Design review of a nanobody against a mycobacterial mammalian cell entry protein

The surface covered by this nanobody, on a mammalian cell entry protein from Mycobacteriaceae, spanned a helical face, the strands beside it and an adjoining loop. The helical face mixed hydrophobic and charged side chains, the strands presented aromatic rings, and the loop was largely polar.

Target sequence: MLVVVLGGLTGWLAYRGYQSHQADEQRNMFVQVGRQGALNLTTIDWQHADKDVQRILDSATGTFYDDFQKRSGPFIEVVKKAQSKSEGKVTEAGLESRTENEGQVLVAVTVNTSNAGAPEQEPRSWRMRITVQKVNEEAKVSKVEFVP

Starting nanobody sequence: EVQLLESGGGEVQPGGSLRLSCAASGFTLSKYWTSWYRQAPGKQREWVSTILPNGVTLYAESVKGRFTISRDNAKNTLYLQMSSLRAEDTAVYYCAKENEQVNPLAIFFGAADYWGQGTLVTVKP

Structure prediction before any mutation:
Amino acid sequence: MLVVVLGGLTGWLAYRGYQSHQADEQRNMFVQVGRQGALNLTTIDWQHADKDVQRILDSATGTFYDDFQKRSGPFIEVVKKAQSKSEGKVTEAGLESRTENEGQVLVAVTVNTSNAGAPEQEPRSWRMRITVQKVNEEAKVSKVEFVP
Amino acid sequence: EVQLLESGGGEVQPGGSLRLSCAASGFTLSKYWTSWYRQAPGKQREWVSTILPNGVTLYAESVKGRFTISRDNAKNTLYLQMSSLRAEDTAVYYCAKENEQVNPLAIFFGAADYWGQGTLVTVKP
Repeated sequence: MLVVVLGGLTGWLAYRGYQSHQADEQRNMFVQVGRQGALNLTTIDWQHADKDVQRILDSATGTFYDDFQKRSGPFIEVVKKAQSKSEGKVTEAGLESRTENEGQVLVAVTVNTSNAGAPEQEPRSWRMRITVQKVNEEAKVSKVEFVP
Repeated sequence: EVQLLESGGGEVQPGGSLRLSCAASGFTLSKYWTSWYRQAPGKQREWVSTILPNGVTLYAESVKGRFTISRDNAKNTLYLQMSSLRAEDTAVYYCAKENEQVNPLAIFFGAADYWGQGTLVTVKP
């Protein structure tokens, strides 16, 4: 009698530990995708702007993909004509909320930008809410919002 | 205090022309990226054109070849010369001062520091 109860309790506790670990892995995955999305958006070099834009689109889905794809040609032109080079550095990233297939990641990024013919520029801090959506076992950016 | 005051809007026939002006005060217009945006009824505000401190001009694909951005540094005034106007150009047009540390991405998210109150352009059918 005691052996059966202890065996059942042990099995139930192991199952709960497994479920908790799976939830932690999903939260970490959302944060990493949000972090990488912010880096991709803020790290653009006019010398390979087409490739940088494609990297953003490859990791995008939903309304963000559609909106950014429409603007990608003009965006590449702006970057090339300005000879713009930006480098993003994530200073903080955390999960704000999540559901089964979606996570909202708050990301703070410091961006250094240089443009041809512009005076020296100081780094700018950006805060973004990045919605990450899991689609067919892939997690992609589905929405980007600036947060004051 | 930064101020931007748009003028020159009005009604025009298709194919017509208008010149918008934006009188700037509180900053030197030629030291910053400065832009025109527009917002049609029921639509999101969209980028139209930008001029850089070094004089480089940039245009949205929808207006390229028809609109010309320029500035008069002595008058600290930004201009948008619009020609070959179409019905889809009907919108409120805004002048904007972009951030000191402007990034091309910020332009497309509409993250300018300062905005004017807008001037209405109506292209009659």

Numbering ran sequentially along each chain, without an antibody numbering scheme. All structures described here, and every gain, loss or lack of change in binding, were computational estimates and not measurements.

In the starting design, the binder's third complementarity-determining region (CDR3) supplied most of the interface. Its residues 99 to 102 met target N115, Q121, E122 and R124, while residues 103 to 109 covered a mostly hydrophobic patch that included target L41, F75, V78, W126 and F146. Binder W33 in CDR1, W47 in the framework, and L52 and L58 in CDR2 lay along the target helix bearing V78, K81 and A82. Each candidate was made from, and compared with, the best design at that point, called the baseline.

1. With N99S, predicted binding came out about equal to that of the baseline. In CDR3, the asparagine had rested against target R124, and the shorter serine formed a hydrogen bond to it instead. Binder Q101 also came into contact with that arginine. Trading one small polar group for another apparently offered no net advantage, and the starting design remained the baseline.

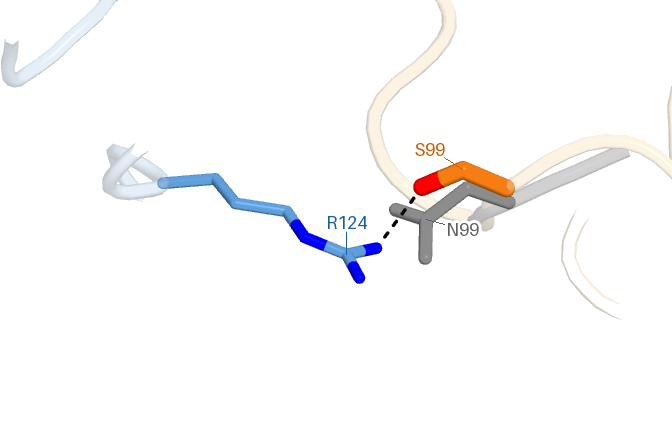
Binder mutation N99S beside target R124, with the old side chain in gray, the new one in orange and the target in blue. Only one of the repeated predictions is pictured each time, with dashes for its possible hydrogen bonds; the discussion ignores those that don't recur across predictions.

2. The variant combining Q101N, V102P and N103H in CDR3 gained predicted affinity. Binder N101 still touched target Q121, but gave up the glutamine's contacts with target E122 and hydrogen-bonded to target N115. Proline kept the backbone hydrogen bond that valine had made to N115. At position 103, histidine lost the asparagine's bond to target T113, stayed against W126, reached T42 and V111, and hydrogen-bonded to S86 and the T42 backbone. Wider reach and a stiffer loop may both have helped, but no mutation could be credited alone. All three entered the baseline.

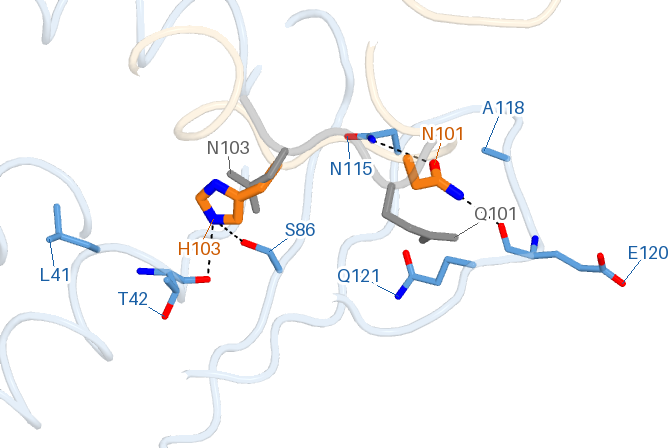
Binder mutations Q101N and N103H with target L41, T42, S86, N115 and Q121.

3. When H103E was engineered into the binder, the model showed an essentially unchanged partner for the target. Glutamate gave up the histidine's contacts with target T42, S86 and V111, settling against T113 and W126 and hydrogen-bonding to the latter. Binder A111 gained contact with that tryptophan as binder L105 lost it. The site seemed to accept different polar arrangements, and H103 was kept.

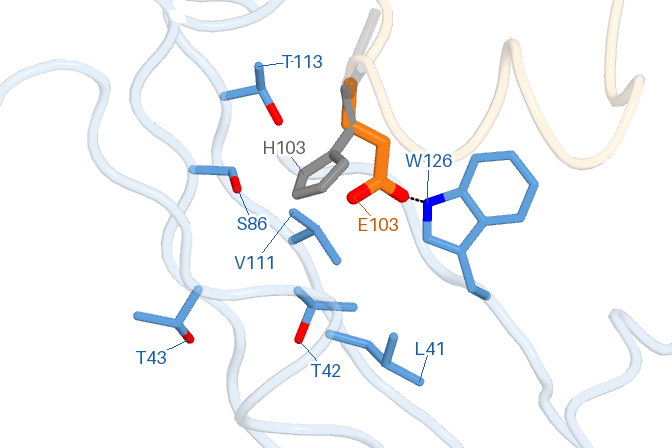
Binder mutation H103E among target T42, S86, V111, T113 and W126.

4. Carrying N101S, the binder was about level with the baseline in computed binding. Like asparagine, serine hydrogen-bonded to target N115 and touched Q121. It added a bond to the N115 backbone and another from its own backbone to Q121. Such bonds replace bonds to water, which may explain why they brought no clear benefit. N101 stayed.

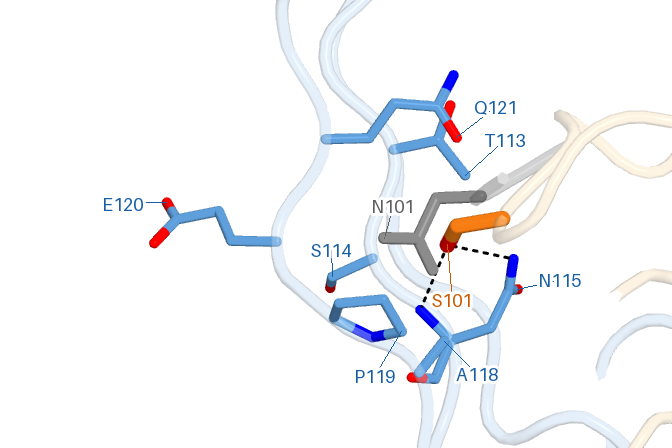
Binder mutation N101S beside target T113, S114, N115, A118 and Q121.

5. When L105V was introduced, the predicted verdict for binding was no real change. This CDR3 leucine had reached target L41, F75 and W126, whereas the shorter valine reached only F75. A smaller hydrophobic side chain therefore appeared sufficient on this nonpolar patch. The baseline retained leucine.

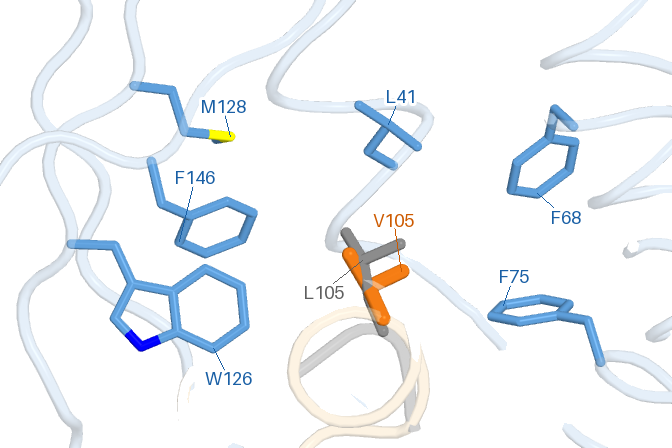
Binder mutation L105V with target L41, F68, F75, W126, M128 and F146.

6. With P102S, P104I and F109N together, modelled binding came out weaker than for the baseline. Serine lost the proline's backbone hydrogen bond to target N115 and only grazed the surface. Isoleucine kept the contacts of binder P104 with target F75, V78 and V79 but not S84, and asparagine still met target F146 as phenylalanine had. Binder N101 lost its bond to N115, while binder H103 left target V111 and moved its hydrogen bond from the T42 backbone to that of L41. The loss could not be assigned to any one of these CDR3 mutations, and none was kept.

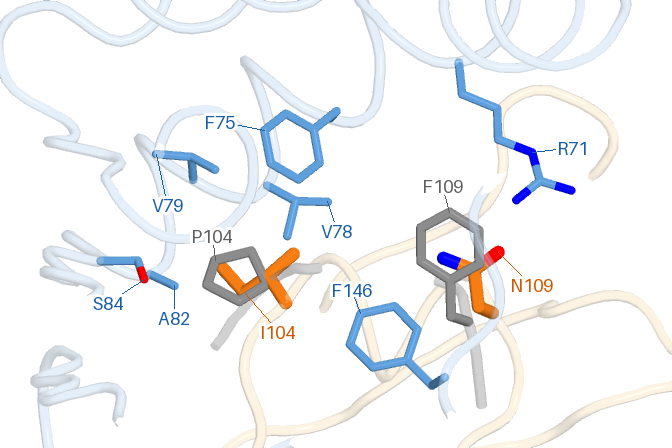
Binder mutations P104I and F109N with target F75, V78, V79, S84 and F146.

7. The A111R variant gained affinity in the prediction. The CDR3 alanine had made no lasting contact with the target, but arginine reached target F146. Its long chain and flat, charged end are well suited to lying against an aromatic ring. Binder N101 also gained contact with target S114 and a hydrogen bond to the N115 backbone, so the benefit may have been partly indirect. A111R was carried forward.

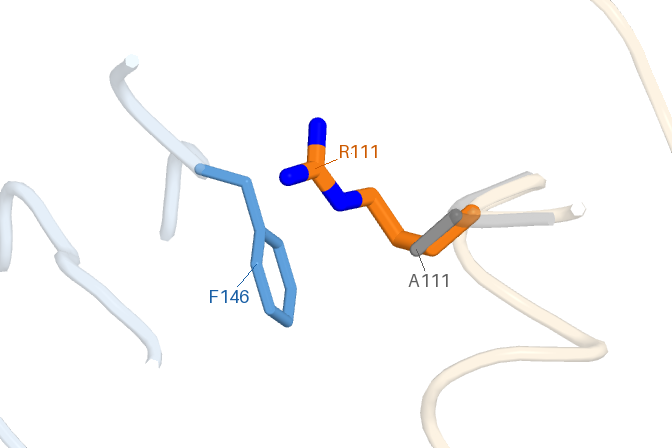
Binder mutation A111R beside target F146.

8. Once P102D was built in, the binder was predicted to be a looser partner. Aspartate lay against target W126 and hydrogen-bonded to it, but the proline's backbone bond to target N115 disappeared. Binder N101 also lost its contact with target S114 and its bonds to the backbones of T113 and N115. The new interactions, including a bond from the backbone of binder F108 to target R71, apparently did not make up for releasing this stretch. Proline stayed.

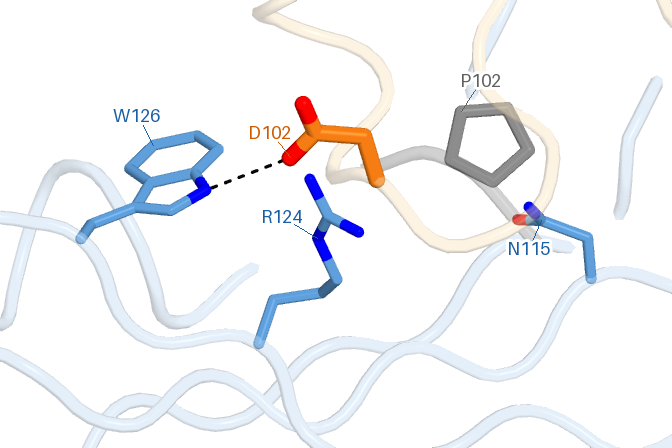
Binder mutation P102D with target N115, R124 and W126.

9. Carrying F109R, the binder was essentially unchanged in predicted binding relative to the baseline. The CDR3 phenylalanine had covered target V144 and F146. Arginine stayed against F146 and hydrogen-bonded to the V144 backbone, and binder L105 also came to touch F146. An aromatic ring thus seemed dispensable at position 109, although the mutation was not adopted.

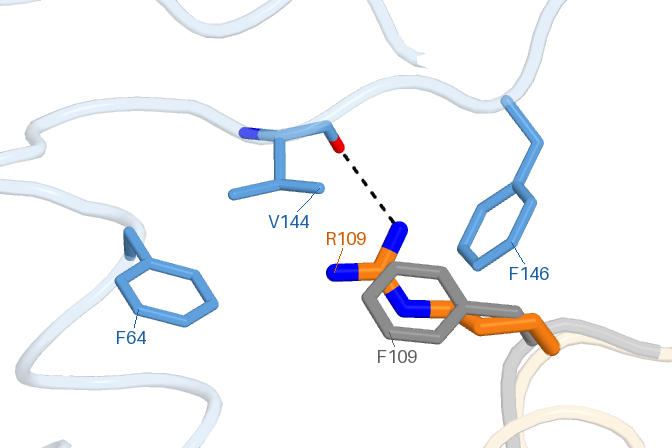
Binder mutation F109R with target F64, V144 and F146.

10. When L58V was introduced, the computed verdict for binding was improvement. In CDR2, leucine had touched target E77, V78 and K81, and valine kept only E77 and V78. Binder framework residues W47 and E61 gained contact with target P74, and the backbone of binder E100 bonded to target R124. Against this, binder N101 left target S114, binder F108 left target V78, and binder D113 lost a salt bridge to R124. The smaller side chain may have let the nanobody sit more comfortably on the helix. L58V joined the baseline.

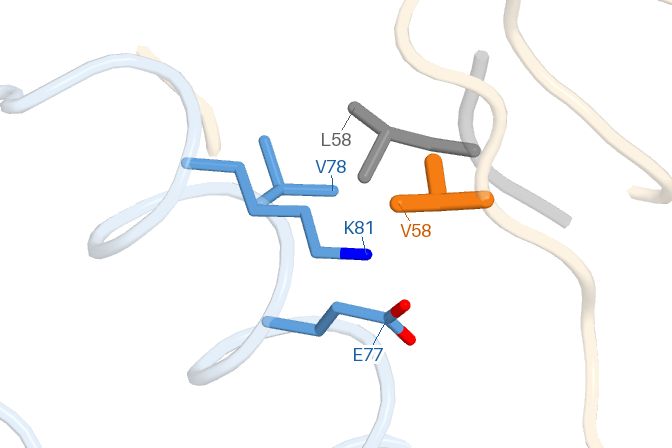
Binder mutation L58V with target E77, V78 and K81.

11. With W33F, expected binding came out about the same as for the baseline. The smaller CDR1 ring kept the tryptophan's contacts with target A82 and N115 but no longer reached V78. Among other adjustments, binder L52 met target K81, and binder E100 and N101 engaged target P119 while losing bonds to R124 and T113, respectively. Either aromatic residue seemed adequate, and W33 was retained.

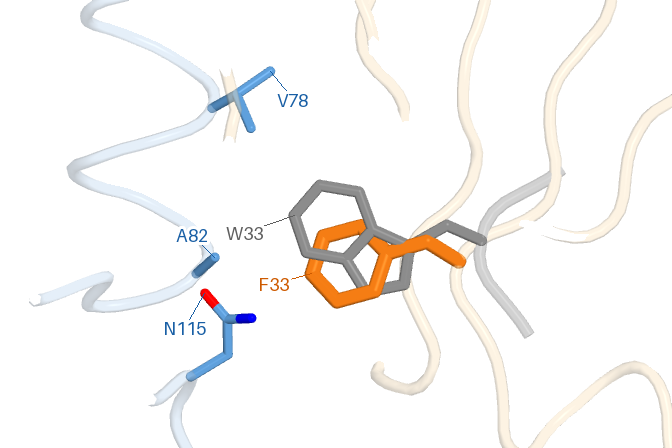
Binder mutation W33F with target V78, A82 and N115.

12. The L105R variant lost a great deal of predicted affinity. Arginine abandoned the leucine's contacts with target L41, F75 and W126, ending up against F146 and near the like charge of target R124. The whole binder shifted, and binder E100 exchanged its backbone bond to R124 for a salt bridge. Since valine had been tolerated, the likely problem was placing a long, charged side chain in a hydrophobic site. The mutation was dropped.

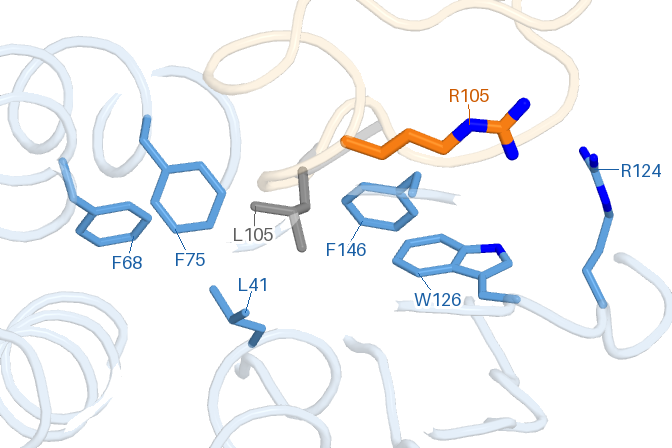
Binder mutation L105R with target L41, F75, R124, W126 and F146.

13. With P102S engineered in alone, the binder was modelled as a far looser partner. Serine preserved the backbone hydrogen bond to target N115, but binder E100 lost its backbone bond to target R124, and binder N101 lost its bonds to the target backbone at T113 and N115. New contacts from binder T57 to target K81 and from binder F108 to target R71 did not compensate. Together with P102D, this suggested that the rigid proline held its neighbours in position. P102 was kept.

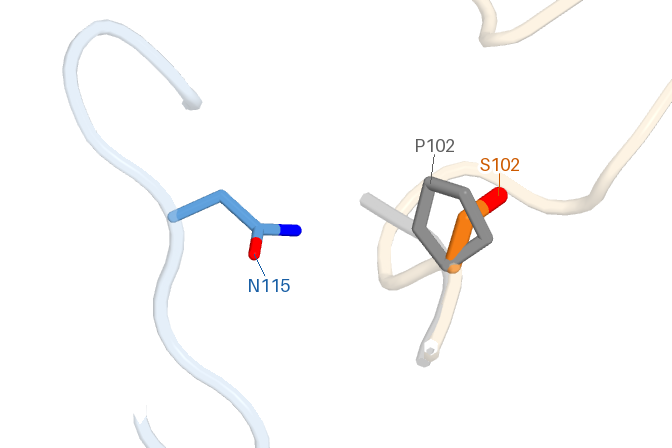
Binder mutation P102S beside target N115.

14. Carrying N99S, now on the later baseline, the binder was unchanged in expected binding. Asparagine had again rested against target R124, but this time serine only brushed it. Similar outcomes with and without a hydrogen bond suggested that this contact mattered little. N99 remained.

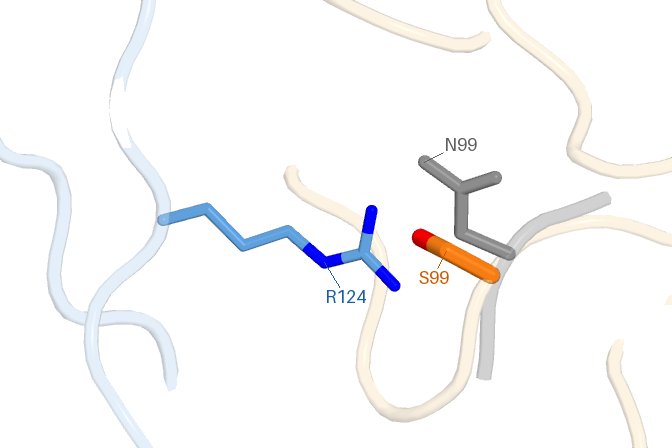
Binder mutation N99S next to target R124.

15. When E100K was introduced, the modelled verdict for binding was no appreciable change. The CDR3 glutamate had hydrogen-bonded through its backbone to target Q121 and R124, whereas lysine made only a glancing contact with target E120. The contacts did not explain why this loss cost so little. The baseline kept E100.

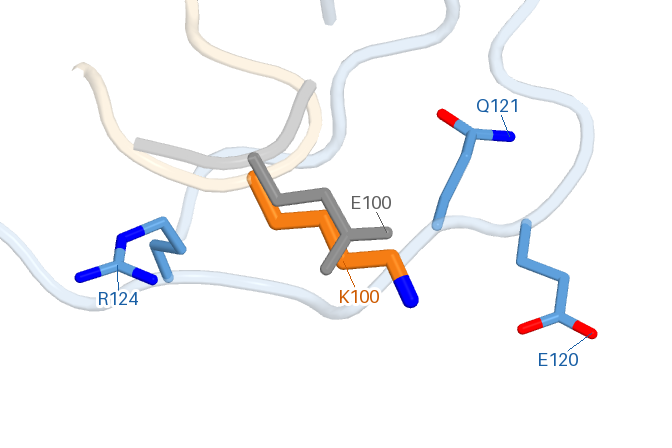
Binder mutation E100K with target E120, Q121 and R124.

16. With V56S, predicted binding came out stronger than for the baseline. This CDR2 position touched target K81 both before and after, and the differences lay in its neighbours. Binder L52 gained contact with K81, the backbone of binder T57 hydrogen-bonded to it, and binder V58 reached target P74. A small polar residue may have let CDR2 fit more closely around the lysine. V56S was carried forward.

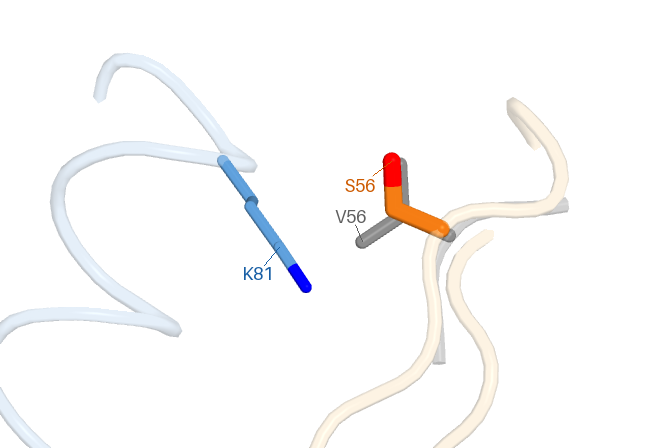
Binder mutation V56S beside target K81.

17. The L52Q variant lost computed affinity. In CDR2, leucine had lain against target K81 and A82, but glutamine kept only A82. Binder N101 also lost a backbone hydrogen bond to target R124. A polar amide was probably a poorer match for the alanine and the hydrocarbon stem of the lysine. Leucine was retained.

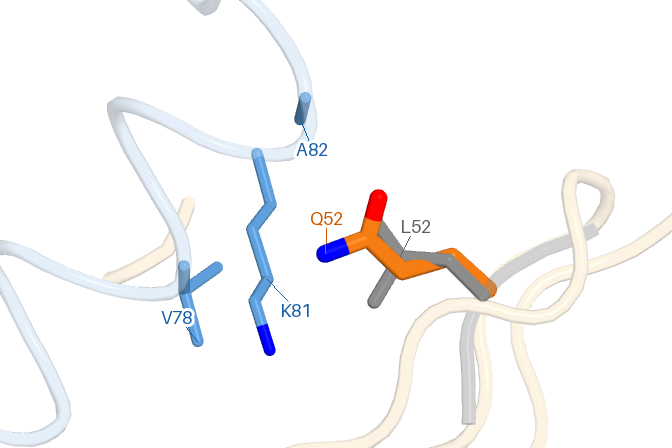
Binder mutation L52Q with target V78, K81 and A82.

The best design overall was candidate 16, which carried V56S, L58V, Q101N, V102P, N103H and A111R. It was predicted to bind far better than the starting design, and its interface was modelled with confidence.

Final nanobody sequence: EVQLLESGGGEVQPGGSLRLSCAASGFTLSKYWTSWYRQAPGKQREWVSTILPNGSTVYAESVKGRFTISRDNAKNTLYLQMSSLRAEDTAVYYCAKENENPHPLAIFFGRADYWGQGTLVTVKP

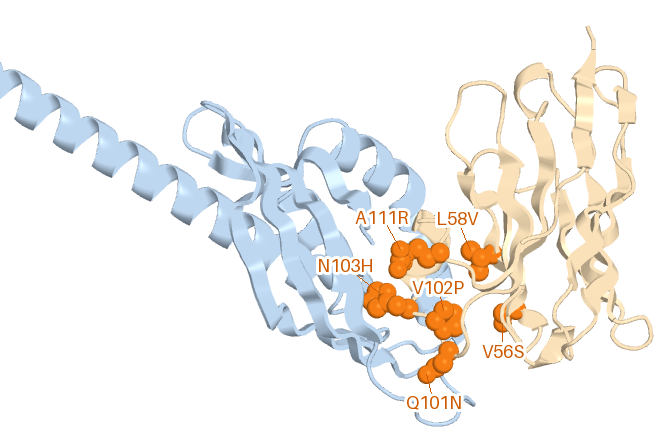
The whole final complex, with the target in pale blue, the binder in pale orange and the side chains that differ from the start as orange spheres.

The predictions favored a hydrophobic CDR3 centre, with binder P104, L105, A106 and F108 covering the patch around target L41, F75, V78 and W126. Position 105 accepted leucine or valine, while the others were never mutated alone. Beside target F146, binder position 109 accepted phenylalanine or arginine, and arginine was preferred to alanine at 111.

Along the target loop around N115, the predictions favored proline at binder position 102, flanked by polar residues: asparagine or serine at 101, and histidine or glutamate at 103. Binder positions 99 and 100 tolerated the substitutions tried. On the target helix from P74 to A82, the favored binder residues were leucine at 52, the compact serine at 56 and valine at 58, and either tryptophan or phenylalanine at 33.

The changes to avoid, by these predictions, were arginine at binder position 105, serine or aspartate at 102, and glutamine at 52. Extra hydrogen bonds alone were a poor guide. The modelled preference was for nonpolar side chains on the central patch, a proline beside it, and modestly sized CDR2 residues against the helix.